Designing a minibinder against an archaeal ACT domain-containing protein

Target sequence: MKTVTIVSDDKIGVLADISYILSKAKINIESINADVVSGKGIITLSLSDAEKGKEVLESAGFNVEEINSVVVKLDDKPGELNKVTAALSKEDVSIKNVHMVSKDGKNTVLSLVVDNPRKAAMILKDRLITKESVY

Starting binder sequence: SRLTSLSLRLKSENNSDQLDKIFKAMKDYYENPDDEKAREFFLKVLFGLSPEEQEFFEQLMEMFFQ

Modelled complex:
């Protein structure tokens, strides 16, 4: 299962626009996960064609995270990122990229590109923004 | 810290027109909360959905109206 994640200040409006754009491109949305952190909408979609979905959404001006990025929420405390990286390393999951999606003094939201997204989601399930992670 | 997350797994394929309709109705109502026609149209579309879908979109509206 492949997912795309969009982060936007416009929460409801972006969902309507994304749905319209994907419908016109004939891309089915298989699941929707929506979260609001610090006034930002974080939308993760499972798509029938995630590569094309990412392409059309980026062409429309949306900021789209890497396909199958694992999106986690950390308390904004020293050592929280190290706990995540240690947990993944212990289970032989390699982090290819880390992108800070949002930071508000209470929480930091990270998008992680990993070599095994399903395993990473299982290891980090208590921190996931996405509830419908399919194992 | 505050984490609010909603998930919906869609059961039928080719539901894009229905999703576009409900998201557009939801946006119109959210942006025009005093517009009785916007509210009525959103509710009409909402109640045409499955119970699981209704719950998701109701909770999504509550999340954004906080």
């Amino acid at each position: 299962m492949k997912t795309v994640t969009i982060v936007s200040d416009d929460k409801i409006g972006v969902l309507a626009d994304i749905s319209y754009i994907l419908s016109k491109a004939k891309i089915n949305i298989e699941s929707i996960n929506a979260d609001v952190v610090s006034g930002k909408g974080i939308i993760t979609l499972s798509l029938s064609d995630a590569e094309k979905g990412k392409e059309v959404l980026e062409s429309a001006g949306f900021n789209v995270e890497e396909i199958n990025s694992v999106v986690v929420k950390l308390d904004d405390k020293p050592g929280e990122l190290n706990k995540v990286t240690a947990a993944l390393s212990k289970e032989d999951v390699s982090i290819k990229n880390v992108h800070m999606v949002s930071k508000d003094g209470k929480n930091t939201v990270l998008s992680l590109v990993v070599d095994n997204p399903r395993k990473a989601a299982m290891i980090l399930k208590d921190r996931l923004i996405t509830k419908e992670s399919v194992y | 810290s505050r984490l609010t997350s909603l998930s919906l797994r869609l059961k039928s394929e080719n539901n894009s027109d229905q999703l576009d309709k409900i998201f557009k109705a939801m946006k119109d109502y959210y942006e025009n909360p005093d517009d009785e026609k916007a509210r009525e149209f959103f509710l009409k579309v909402l109640f045409g959905l499955s119970p699981e879908e209704q719950e998701f979109f109701e909770q999504l509206m509550e999340m954004f109206f906080q």

Every structure and outcome here is computed, and none comes from a binding measurement.

Q: The starting binder is the first baseline. Its helical M63 rests against target D35 and V36. What follows from M to F at position 63?

A: Computed binding holds steady, and the baseline stays. F63 keeps the V36 contact but not D35, so an aromatic ring seems tolerated without adding anything.

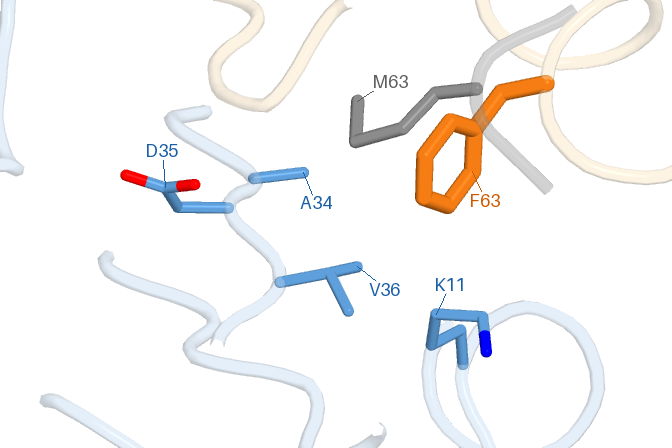
M to F at binder position 63 near target D35 and V36, with the old side chain gray, the new one orange and target residues blue. Here and below, any dashes link polar atoms that lie close in one sampled model; the text counts only contacts that most of the models share.

Q: Binder strand residue L6 hydrogen-bonds through its backbone to target N33 and A34. What does L to I at position 6 do?

A: The mutant is predicted to bind about as tightly and is not kept. I6 loses the N33 bond but retains the A34 bond and leans against that residue. Strand pairing relies on the backbone, which may explain the tolerance.

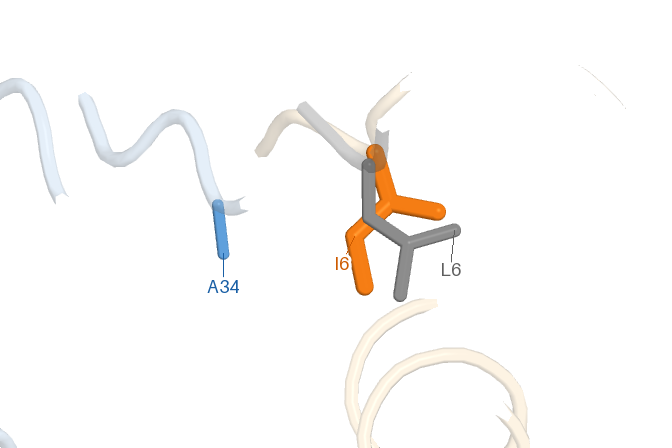
L to I at binder position 6, beside target A34.

Q: Binder L8 pairs with the backbone of target I32, F23 touches target L15, A16, S19 and I32, and F64 touches target K11, I12, L15 and V36. What happens with L to Y at position 8, F to H at position 23 and F to L at position 64 together?

A: Computed binding goes down sharply, and the baseline stands. No reliable bound arrangement emerges. Weakened hydrophobic packing is a plausible cause, but no single replacement can be blamed.

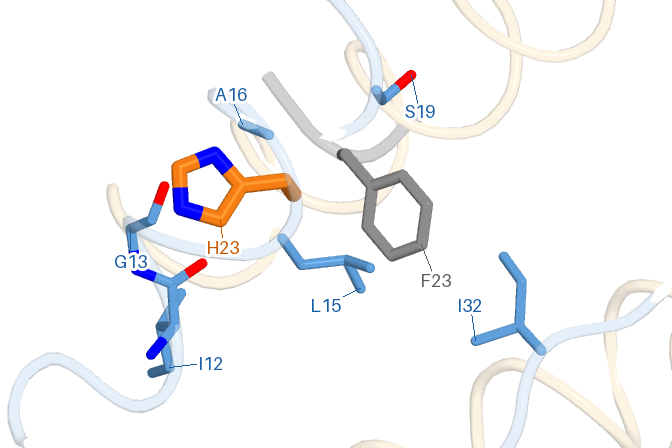
F to H at binder position 23, with target L15, A16, S19 and I32.

Q: At the binder's tip, S1 only grazes target K73. How does S to L at position 1 fare?

A: Predicted binding is essentially unchanged, as is the baseline. L1 brushes target L124 and L128, probably too lightly for its hydrophobic side chain to matter.

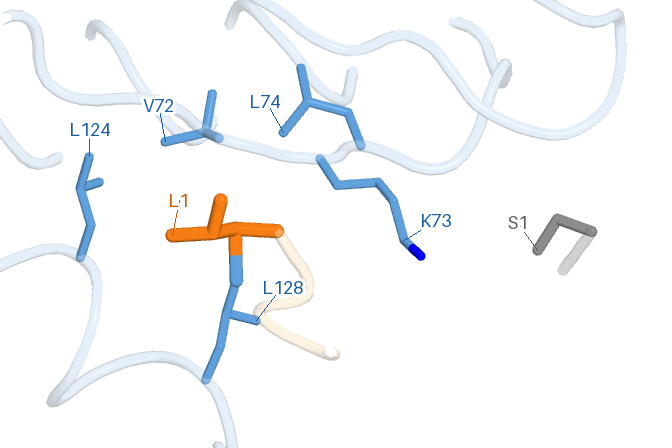
S to L at binder position 1 near target K73, L124 and L128, with the old binder laid onto the new pose.

Q: Binder S7 lies against target E132, while F23 and F64 both reach target L15 and its surroundings. What about combining S to D at position 7, F to M at position 23 and F to L at position 64?

A: This mutant is predicted to bind more weakly and is dropped. Its placement on the target is uncertain. D7 might repel target E132, and L64 offers less surface than phenylalanine, but the effects cannot be separated.

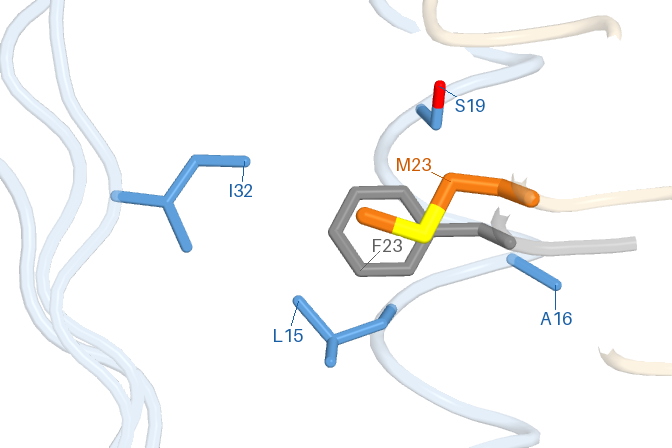
F to M at binder position 23, with target L15, A16, S19 and I32.

Q: S12, in the loop after the binder's strand, has no lasting target contact. What comes of S to G at position 12?

A: Computed binding goes up substantially, making this the new baseline. The G12 backbone hydrogen-bonds to target N28. Binder S16 gains contacts with target L22 and I27, and binder R9 with target E132. Glycine allows backbone angles that other residues disfavor, which may let the loop and adjoining helix settle onto the target.

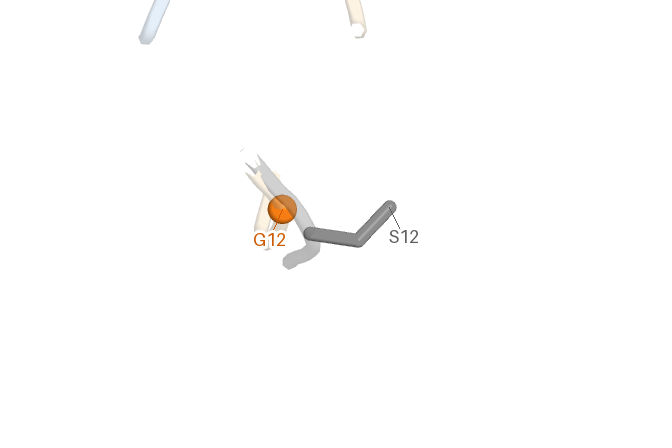
S to G at binder position 12, with no target residue close enough to be drawn.

Q: Helical L60 of the binder sits against target L15. What is the effect of L to R at position 60?

A: Predicted binding is far weaker, so the baseline keeps L60. The mutant has no dependable docked position. A long, charged side chain is probably a poor partner for this hydrophobic spot.

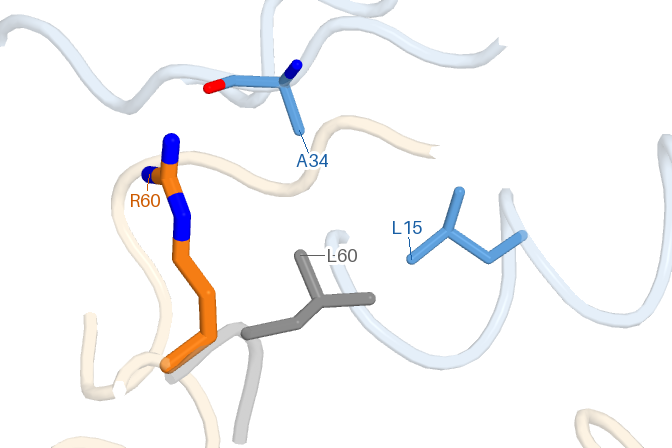
L to R at binder position 60 near target L15 and A34, with the mutant laid onto the earlier design's pose.

Q: Binder strand residue R9 forms a salt bridge and a backbone hydrogen bond with target E132. How does R to K at position 9 turn out?

A: Computed binding goes down, and R9 stays. K9 loses E132 and merely skims target E30 and S31. Lysine keeps the charge but may lack the reach and hydrogen-bonding geometry of arginine.

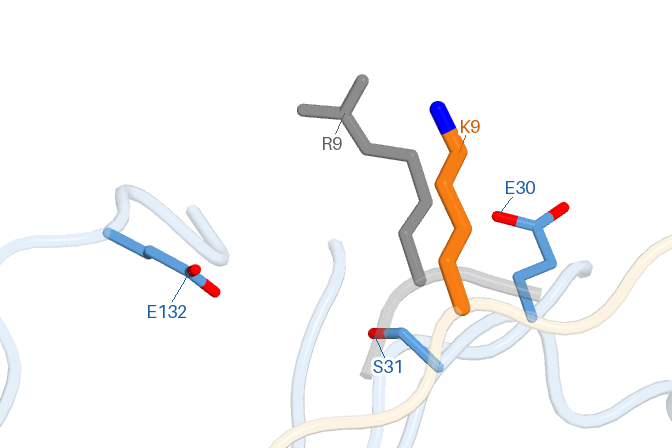
R to K at binder position 9, with target E30, S31 and E132.

Q: Binder loop residue L3 lightly touches target K73, L128 and K131. What does L to I at position 3 bring?

A: The mutant is predicted to bind more weakly and is set aside. I3 makes no steady contact, and packing fades between binder S5 and target I129 and between binder R9 and target E132. Such light original contacts do little to explain the decline.

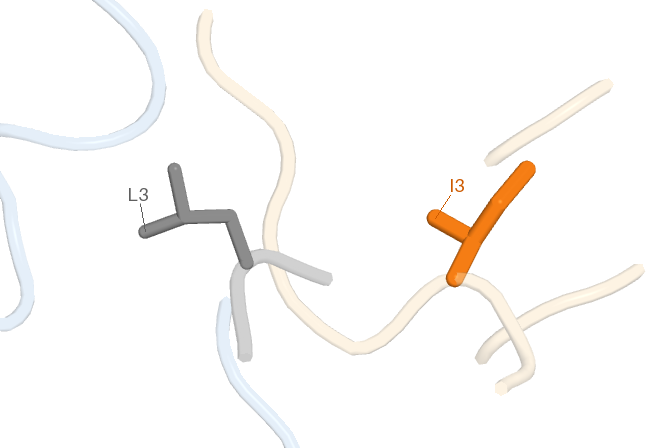
L to I at binder position 3, with the old binder laid onto the new pose and no target residue near enough to be drawn.

Q: Binder L60 still contacts target L15. What happens with L to M at position 60?

A: Computed binding goes down steeply, leaving the baseline in place. M60 touches both L15 and A34 of the target, so the contacts alone do not account for the result. The site may prefer a compact, branched hydrophobic side chain to a long, flexible one.

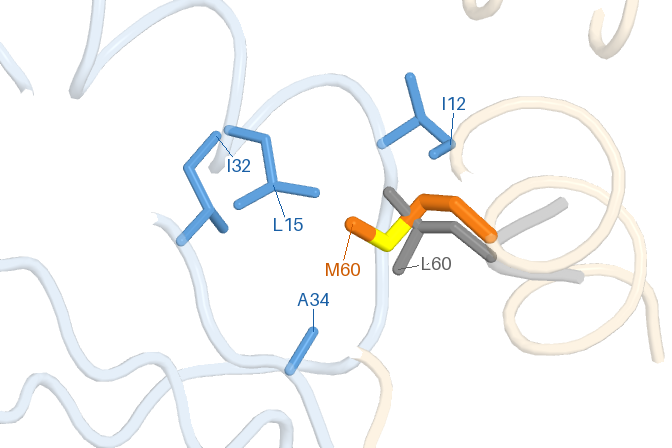
L to M at binder position 60, among target I12, L15, I32 and A34.

Q: In the binder's first helix, S16 nestles against target L22, S23 and I29 and hydrogen-bonds to the backbone of target I27 and I29. What follows from S to Q at position 16?

A: The mutant is predicted to bind much more weakly and is discarded. Q16 loses those hydrogen bonds and only brushes the site, while binder L10 slips off target I32. Glutamine is probably too long for a niche that fits serine's small hydroxyl.

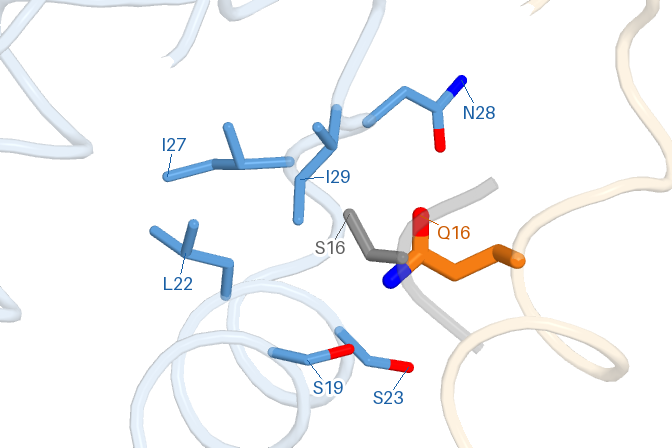
S to Q at binder position 16, with target L22, S23, I27, N28 and I29.

Q: Binder L3 remains in slight contact with target K73, L128 and K131. How does L to H at position 3 fare?

A: Computed binding goes up, and this mutant becomes the baseline. H3 hydrogen-bonds to target K73, and binder S7 now meets target K131. The S5 and R9 packing lost with isoleucine is lost here too, so the difference likely lies in histidine's polar ring, which can bond where leucine and isoleucine cannot.

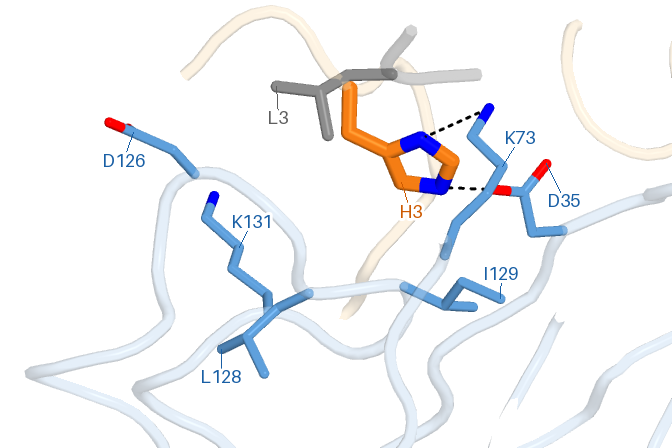
L to H at binder position 3, with target D35, K73 and K131.

Q: Binder D20 touches target S19 and Y20, F23 touches target L15, A16 and I32, and L60 touches target L15. What results from D to F at position 20, F to M at position 23 and L to I at position 60 together?

A: The mutant is predicted to bind more tightly and takes over as the baseline. F20 covers target A16, S19 and Y20, M23 keeps target L15 and A16, and I60 keeps L15. An aromatic ring may suit that helix face better than a charge, and isoleucine is compact and branched like leucine, but none of the three can be credited alone.

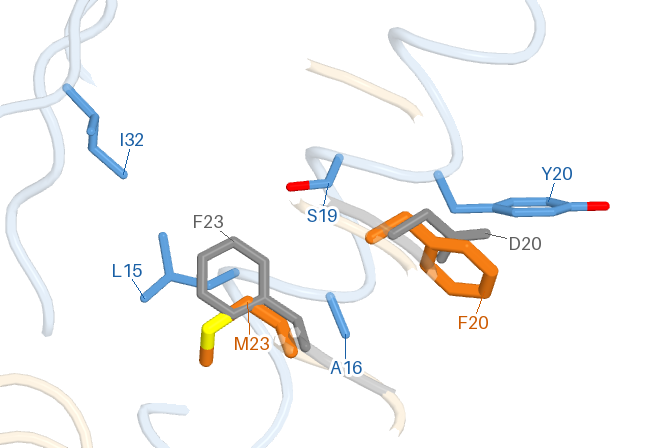
D to F at binder position 20 and F to M at position 23, with target L15, A16, S19 and Y20.

Q: Helical M63 of the binder lies against target D35 and V36. What does M to P at position 63 do?

A: Computed binding goes down a long way, so M63 remains. P63 hardly reaches target K11 and V36, binder I60 leaves target L15, and binder F64 loses target V14 and D35. Unlike phenylalanine, proline lacks a backbone NH and probably distorts the helix carrying these residues.

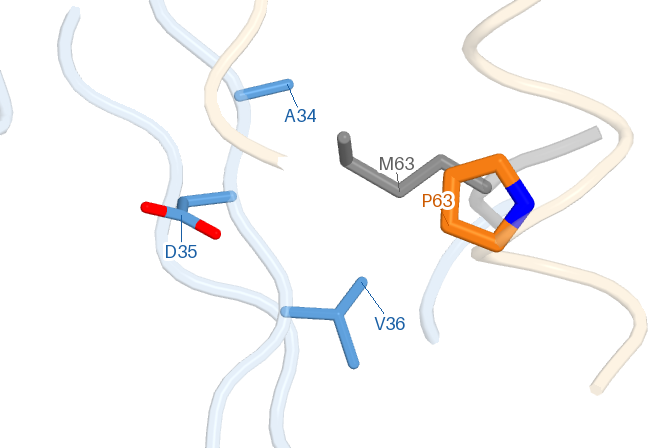
M to P at binder position 63, near target A34, D35 and V36.

Q: Binder N15, in the first helix, rests on target N28, bonds to it through its own backbone and also hydrogen-bonds to the backbone of target I29. What about N to T at position 15?

A: Computed binding stays level, and the baseline is retained. T15 preserves both hydrogen bonds, suggesting that another small polar residue can do the same job.

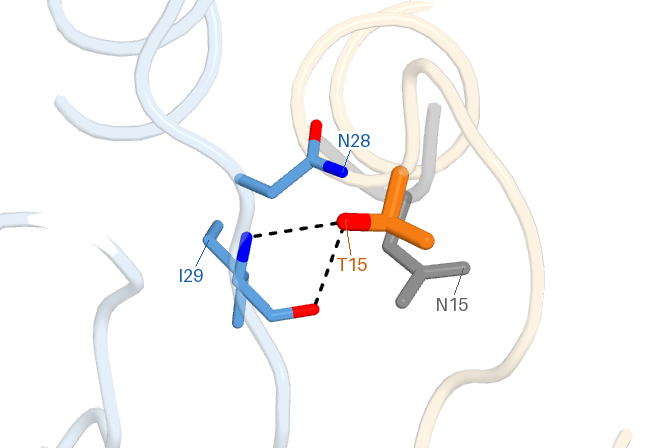
N to T at binder position 15, beside target N28 and I29.

Q: D17, in the same binder helix, just grazes target S23. What comes of D to I at position 17?

A: The mutant is predicted to bind about equally well and is not adopted. I17 sits against S23, but a hydrophobic contact with a small polar residue probably offers little.

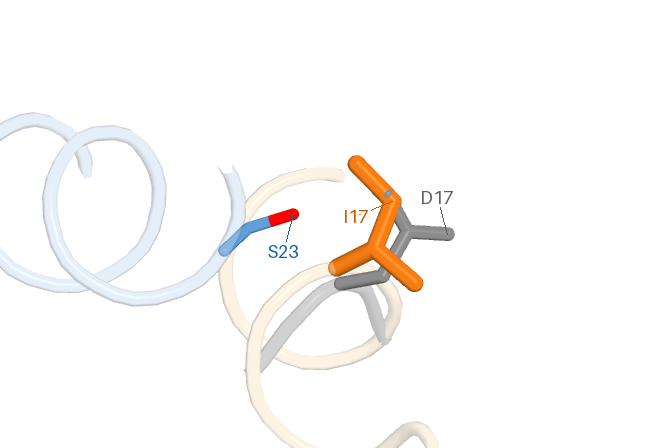
D to I at binder position 17, beside target S23.

The best design carries H3, G12, F20, M23 and I60, and is predicted to bind far more tightly than the starting binder.

Final binder sequence: SRHTSLSLRLKGENNSDQLFKIMKAMKDYYENPDDEKAREFFLKVLFGLSPEEQEFFEQIMEMFFQ

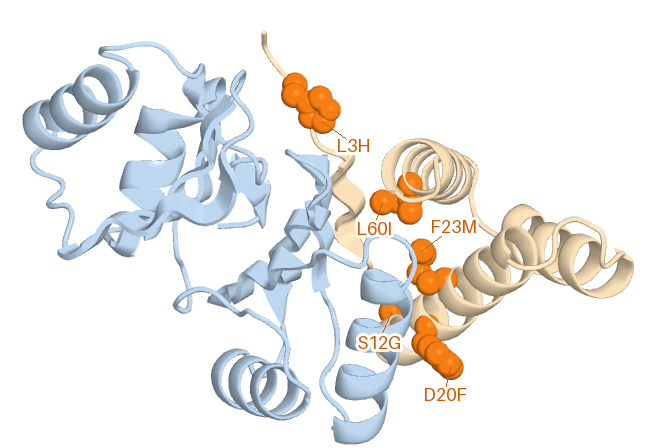
The whole final complex, with the target pale blue, the binder pale orange and side chains that differ from the start as orange spheres.

The predictions favor a binder strand whose positions 6, 8 and 10 pair with the backbone of target A34, I32 and E30. After it, they favor glycine at binder position 12, a small polar residue at 15 and serine at 16, all bonding to the target's I27 to I29 loop. Histidine suits binder position 3 near target K73 and D35, and arginine is preferred to lysine at 9.

Hydrophobic side chains carry much of the remaining modelled interface. Binder F20 and M23, tested here in combination, lie on the target helix from L15 to Y20. Binder position 60 favors leucine or isoleucine against target L15, position 63 accepts methionine or phenylalanine against target V36, and F64 bridges target L15 and V36.

The predictions argue against long side chains at binder positions 16 and 60, isoleucine at 3 and proline at 63. Leucine at 64 is suspect, though never tested alone, and extra hydrophobicity at peripheral positions 1 and 17 brings no computed gain.